# Shaping a minibinder for a DUF5333 protein

A phenylalanine near the start of a helix, just after an arginine and a lysine, is the landmark of this site on a DUF5333 domain-containing protein from Alphaproteobacteria. The binder is an 89-residue helical miniprotein. All structures and binding outcomes here come from a model, and none has been measured.

Target: MKPQLIKSLAIGLAAFAVMGASHTNPVLPPAAPTSTTTDSTLVKPGIKDNAEIFSRLLTVAIGSEIRDNCDTISARKFTVMFYVLGVMNYARKQGFSMDDMDAYRNTKSEQKRLSAATYAYLDKNGVNRDDPASYCPLGRTEIKNKSQIGKLLKSR

Starting binder: MSKEERKERRERRREDEERFLKVLIDFLELILQEVKDFDEDDKEDAKKFLKQVSDLYLEFAKENPDDDDSEDDDRLYRLIKKVKRALNQ

Predicted structure:
Amino acid sequence: MKPQLIKSLAIGLAAFAVMGASHTNPVLPPAAPTSTTTDSTLVKPGIKDNAEIFSRLLTVAIGSEIRDNCDTISARKFTVMFYVLGVMNYARKQGFSMDDMDAYRNTKSEQKRLSAATYAYLDKNGVNRDDPASYCPLGRTEIKNKSQIGKLLKSR
Amino acid sequence: MSKEERKERRERRREDEERFLKVLIDFLELILQEVKDFDEDDKEDAKKFLKQVSDLYLEFAKENPDDDDSEDDDRLYRLIKKVKRALNQ
Repeated sequence: MKPQLIKSLAIGLAAFAVMGASHTNPVLPPAAPTSTTTDSTLVKPGIKDNAEIFSRLLTVAIGSEIRDNCDTISARKFTVMFYVLGVMNYARKQGFSMDDMDAYRNTKSEQKRLSAATYAYLDKNGVNRDDPASYCPLGRTEIKNKSQIGKLLKSR
Repeated sequence: MSKEERKERRERRREDEERFLKVLIDFLELILQEVKDFDEDDKEDAKKFLKQVSDLYLEFAKENPDDDDSEDDDRLYRLIKKVKRALNQ
């Protein structure tokens, strides 16, 4: 998977789907500068302001964490590819360009925001991030319930 | 809005659309690179993906009906056919 995703396709997809299993110490500022300064407040709403895009990326990020930690669950790689392609197409139909998507992908504060939400979901659902096996019950539950996260996964 | 501004806006839109088509091409090429290693779940999922990409290509073609000489449209069409053949082996 990883070598094939390193190609130019990774520009839009790997950034949306690549969330490392890192234990980040969240040092995010309390708010984005756009909420505290006026000289940049006239920027039009961007991808970061679209809750639907964020929700879909969060779904992929959670599935990725489960895949990376639970050795009995894998990703349905083509289902994930279509899901991410669907996110890109949705963003395009919302008026966002490919340049907008590239800029969002490379925005570290947005990567940290997505990571924090991912780990909040995992913690809320009983995952001990220091114990990879604790990811497996969540993954099995998502698959059994046919949640959006579960649809991206399969049991080995 | 000036004529030059309209021309620049149309050109930016065309370039953006060509980049999106290139993403579709790159996905299909990835399938071809890995198809010999697919298990049956992969083959089934890849066939669904191909159908969805084909539908998306048709939708994209309707949105951009100017017969522009984009080589990416021709490459995408031929590549869809090639992937379909590879998945049915």

That phenylalanine is target F78. With M81, F82, L85 and M88 it forms a hydrophobic stripe, flanked by R76 and K77 at one end and R92 and K93 at the other. Beyond lie target S97, M98, D99 and D102. The binder lays its first two helices along this surface. Each variant is built on the best design so far, the incumbent, and compared with it.

## L24->R, Q33->N and E59->I

With L24->R, Q33->N and E59->I, predicted binding is greatly reduced. In the first helix, L24 packs against target L85, while R24 finds no steady partner. In the second, I59 cannot keep the salt bridge from E59 to target K93. Position 33 makes no lasting contact either way. The pose shifts, and either lost interaction could be responsible.

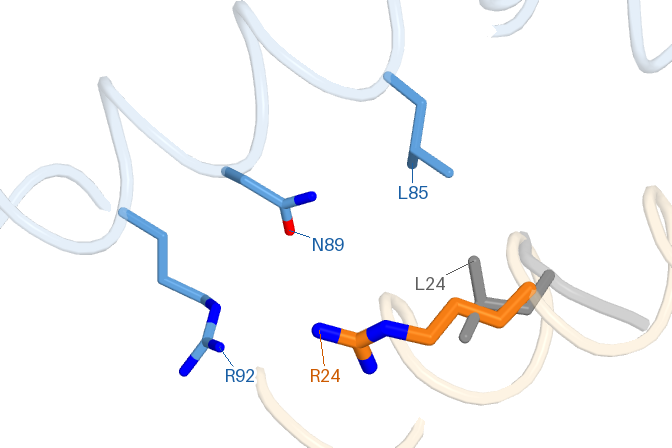
L24->R near target L85, N89 and R92, with the old side chain gray, the new one orange and target residues blue. Each close-up shows one of several predicted models, with close polar atoms joined by dashes; only those that persist from model to model count as bonds in the text.

## D16->S

D16->S ranks higher and becomes the incumbent. Like aspartate, serine in this first-helix position rests against target S97 and M98 and hydrogen-bonds to the M98 backbone. Removing a negative charge near target D99 may help. Elsewhere, binder E17 gains a salt bridge to target R92 and binder F20 reaches target M88, though binder E34 loses target K77.

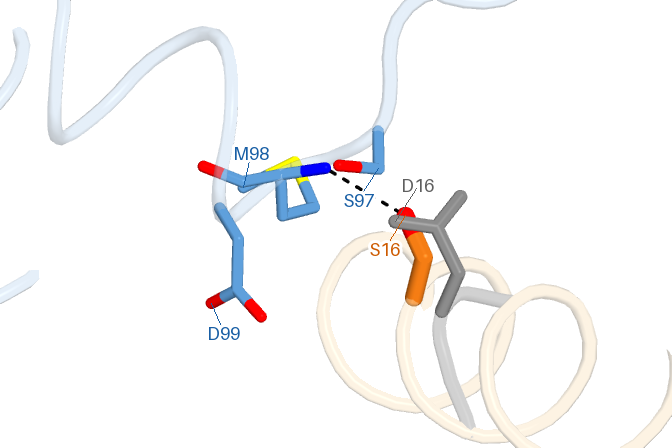
D16->S beside target S97, M98 and D99.

## R13->N

R13->N leaves predicted binding essentially unchanged, so the incumbent stays. Neither side chain holds a steady contact with the target from this early part of the first helix.

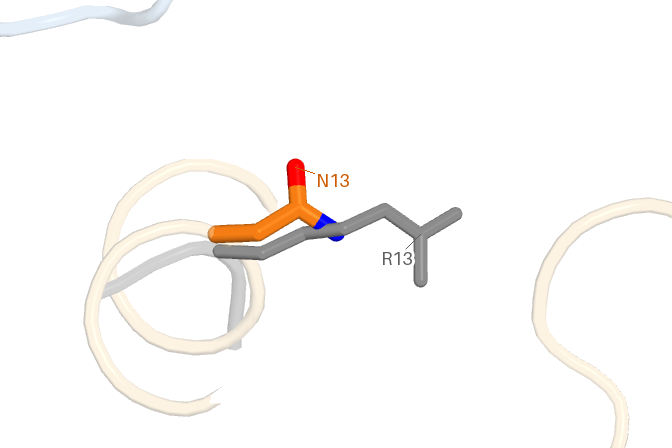
R13->N, with no target residue close enough to draw.

## V23->K

V23->K makes a poorer predicted binder. Both residues pack against target M88, so the contacts alone do not explain the drop. Lysine may pay a price for bringing its charge to a greasy surface that suits valine.

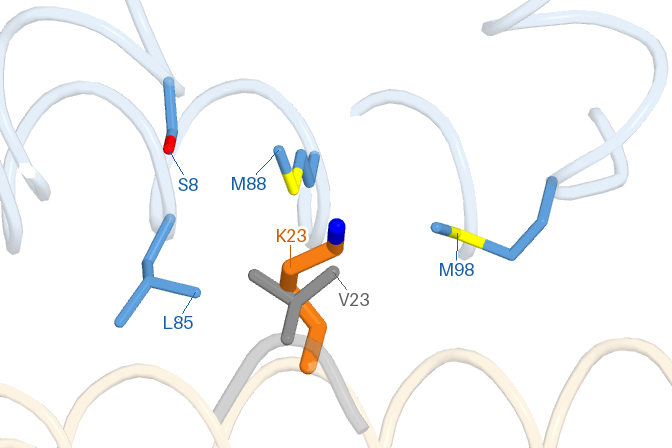
V23->K among target S8, L85, M88 and M98.

## F20->N

The F20->N variant is far less likely to bind, by the model. The F20 ring lies across target L85, M88, N89 and R92. With a small, polar asparagine there, the model cannot place the binder confidently, which suggests that the ring is an anchor.

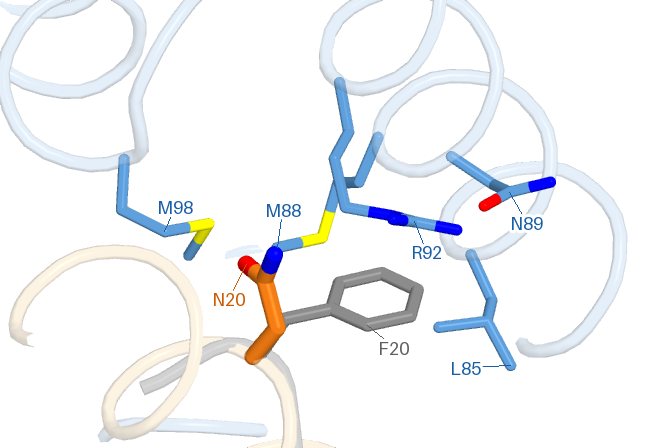
F20->N, laid onto the earlier design's pose, with target L85, M88, N89, R92 and M98.

## F49->A

F49->A is computed to be favorable and joins S16 in the incumbent. F49, in the second helix, packs against target M81, F82 and L85, whereas alanine only grazes target F78. However, binder F27, V53 and L56 now all reach target F82. The bulky ring may have been keeping its neighbors from settling around that residue.

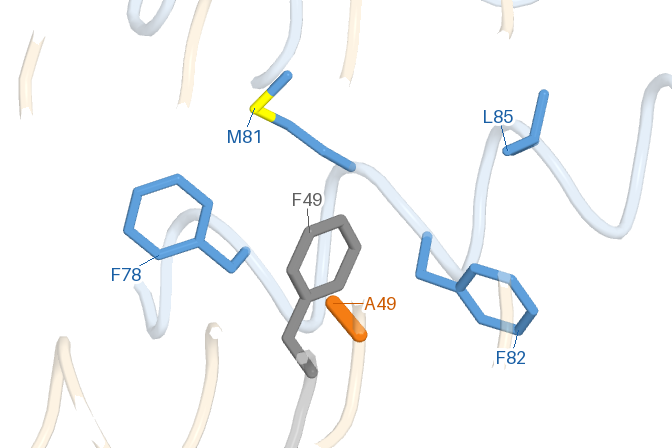
F49->A facing target F78, M81, F82 and L85.

## E17->Q, L30->A and A46->T

Together, E17->Q, L30->A and A46->T rank much lower. Neutral Q17 loses the salt bridge to target R92. A30 is too short to keep leucine's packing on target M81, and T46 loses alanine's contact with target F78. Each swap gives something up, so the blame cannot be assigned to one.

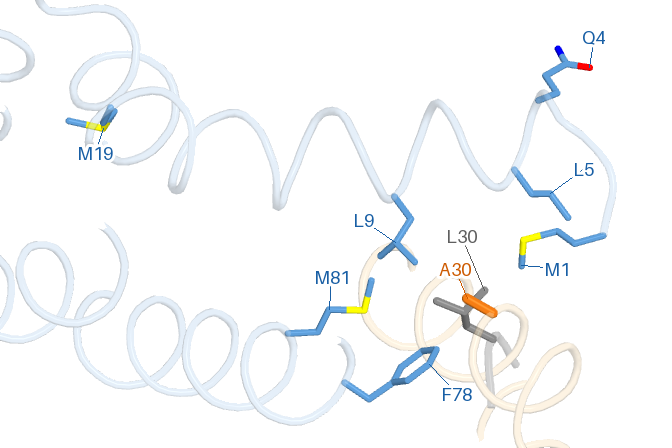
L30->A with nearby target residues, including M1, L9, F78 and M81.

## R9->L

Predicted binding holds about level with R9->L, and the swap is not kept. Position 9, near the binder's N-terminus, has no steady target partner as arginine or leucine. A new contact between binder V23 and target S8 brings no evident benefit.

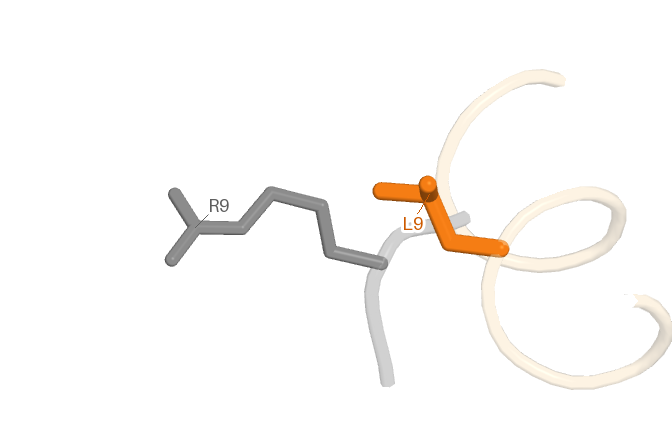
R9->L, too far from the target for any of its residues to be drawn.

## R12->M, E17->K and I31->L

R12->M, E17->K and I31->L yield a much poorer predicted binder. Position 12 stays off the interface, and L31 keeps isoleucine's contact with target F78 while adding F82. K17 replaces an acid with a base next to target R92, and the salt bridge disappears. That reversal is the likeliest cause, though it is not tested alone.

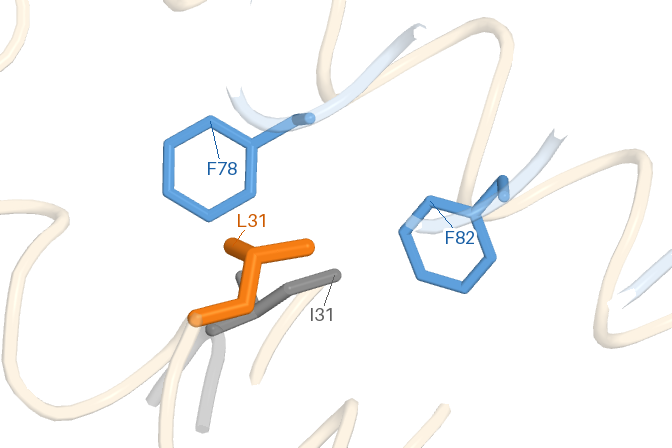
I31->L beside target F78 and F82.

## F20->N with A49 in place

Tried on the current incumbent, F20->N again sharply reduces predicted binding. Asparagine merely brushes target R92, abandoning the ring's contacts with L85, M88 and N89. As the pose shifts, binder S16 loses its hydrogen bond to target M98 and binder R19 its salt bridge to target D102. The ring appears to hold its neighbors in position too.

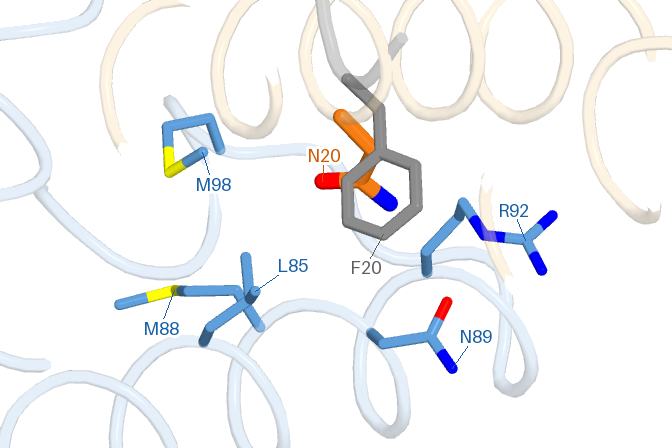
F20->N opposite target L85, M88, N89, R92 and M98.

## E34->F, D42->W and E63->F

The combination of E34->F, D42->W and E63->F is computed to be strongly unfavorable. F34 finds no steady partner, where glutamate only skimmed target M1. W42 adds target K77 to aspartate's contact with F78, but F63 forfeits salt bridges to target R92 and K93. Binder D45 also loses target R76. Aromatic rings seem a poor exchange for acids along these basic edges.

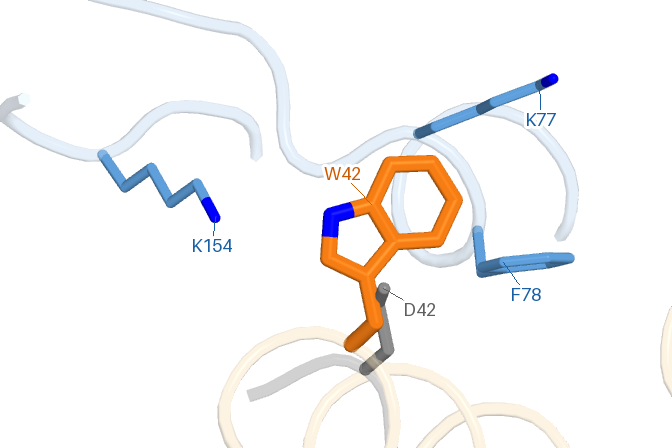
D42->W near target K77, F78 and K154.

## L30->M, K36->L and Q52->W

This variant, with L30->M, K36->L and Q52->W, ranks lower. M30 keeps target M81 and adds F78, while position 36 stays clear of the target. W52 spreads from target F82 onto L85 and N89, but binder V53 and L56 lose F82. Tryptophan may crowd them out, much as F49 seems to have done, although these swaps cannot be separated.

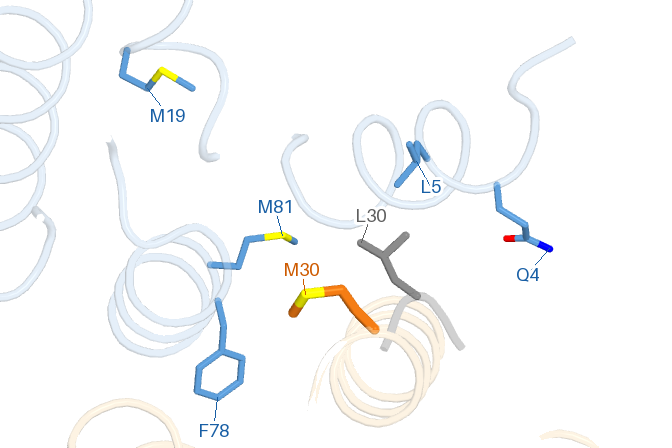
L30->M with target Q4, L5, M19, F78 and M81.

## R19->K

R19->K is computed to be roughly neutral, and arginine stays. Lysine preserves the packing on target M98 and the salt bridge to D99, but not the one to D102. A positive charge on a long side chain appears to be enough here.

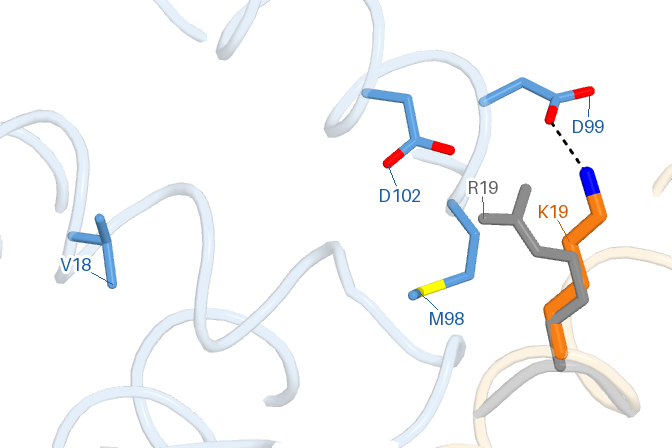
R19->K near target M98, D99 and D102.

## E17->Y

With E17->Y, the design is much less likely to bind, by the model. Tyrosine replaces neither glutamate's packing nor its salt bridge with target R92. Binder F20 also loses R92, and binder S16 loses target S97 and its hydrogen bond to M98. This lone swap supports the idea that the acid steadies this end of the interface.

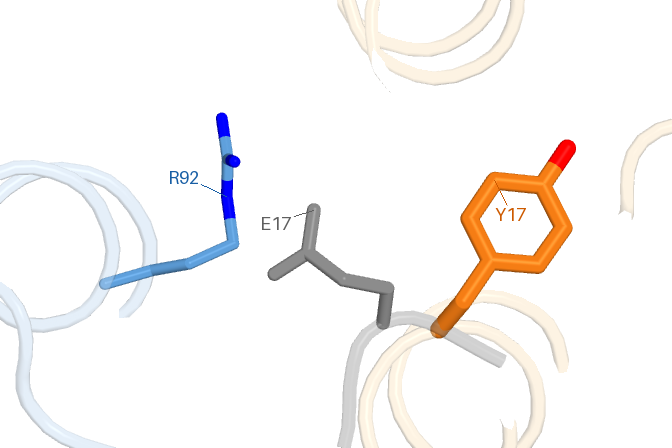
E17->Y next to target R92.

## D45->G

Predicted binding falls steeply with D45->G. Aspartate, in the second helix, forms a salt bridge with target R76, whereas glycine makes only glancing contact with target T79 and F82. Binder D41 picks up R76, apparently without compensating, and binder A46 loses target F78. Glycine may also loosen the helix.

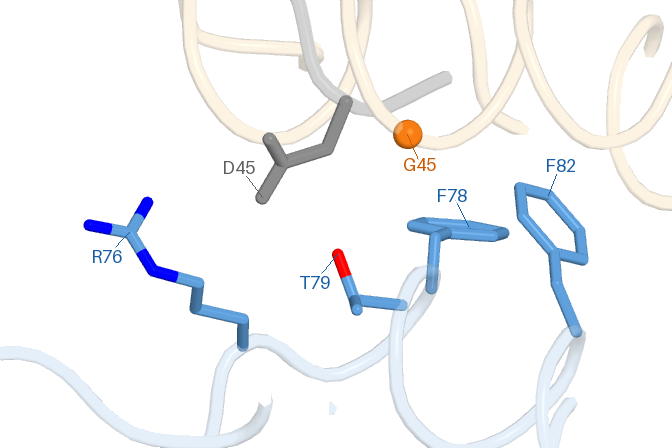
D45->G near target R76, F78, T79 and F82.

## E17->W, F27->I and D42->W

E17->W, F27->I and D42->W rank far below the incumbent. The model finds no reliable placement, so the new contacts are unknown. The swaps remove the acid paired with target R92, the ring resting on target F78, M81 and F82, and an aspartate against F78. Given the tyrosine result, position 17 alone might explain the drop.

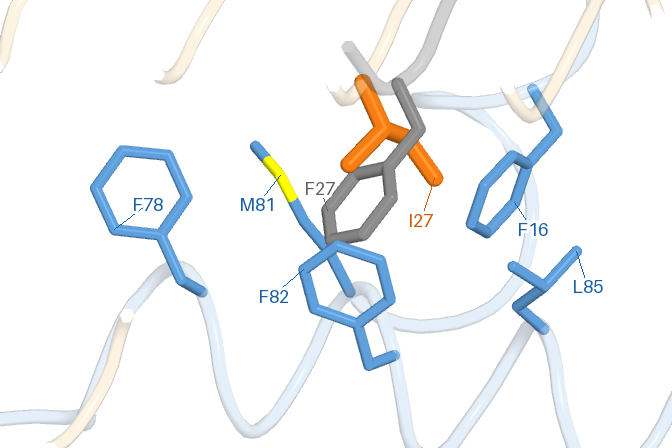
F27->I with target F16, F78, M81, F82 and L85.

## L24->M, L30->I and D45->E

Predicted binding is improved by L24->M, L30->I and D45->E, and all are kept. M24 and I30 remain hydrophobic and retain target L85 and M81, respectively. The longer E45 keeps the salt bridge to target R76, packs against R76 and F78, and hydrogen-bonds to the backbone of K77, F78 and T79. Exposed backbone amides at the start of a helix suit a carboxylate well. That makes E45 a plausible source of the gain, but no variant isolates it.

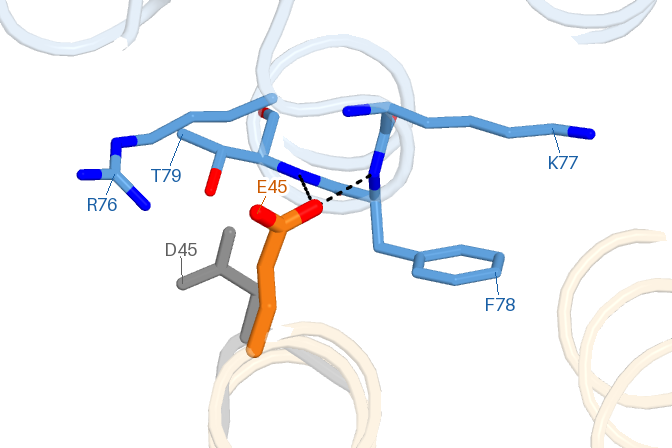
D45->E beside target R76, K77, F78 and T79.

## What this target wants from a binder

The best design carries D16->S, L24->M, L30->I, D45->E and F49->A. It is a far better predicted binder than the start, and its modelled interface is confident.

Best design: MSKEERKERRERRRESEERFLKVMIDFLEIILQEVKDFDEDDKEEAKKALKQVSDLYLEFAKENPDDDDSEDDDRLYRLIKKVKRALNQ

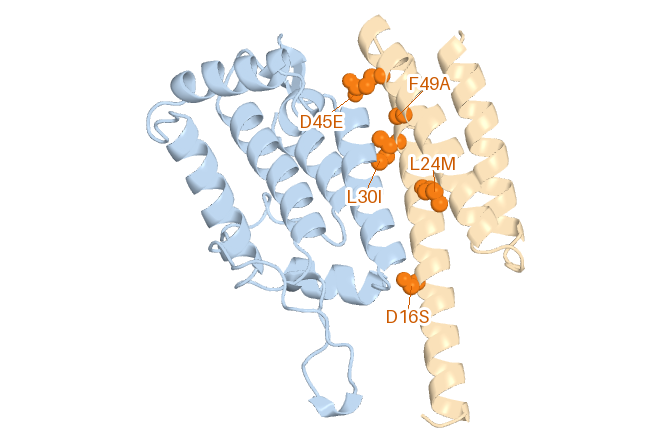
The whole final complex, with the target pale blue, the binder pale orange and side chains that differ from the start as orange spheres.

Along the target's hydrophobic stripe, the predictions favor an aromatic anchor at binder position 20, supported by nonpolar residues at 23, 24, 27, 30 and 31. They favor a small residue at 49, which appears to let binder F27, V53 and L56 gather around target F82.

At the edges, they favor complementary charges: an acid at binder 17 for target R92, an acid at 45 for target R76 and the adjoining backbone, and arginine or lysine at 19 for the acidic patch at target D99. Binder E63 pairs with target R92 and K93, though it is never tested alone. Serine is preferred to aspartate at binder 16, while the swaps at 9 and 13 make little difference.

The predictions argue against shrinking binder F20 to a polar residue, putting lysine at 23, or removing the acid at 17 or 45. They also caution against added bulk near target F82, where a side chain that touches more of the target can displace its neighbors.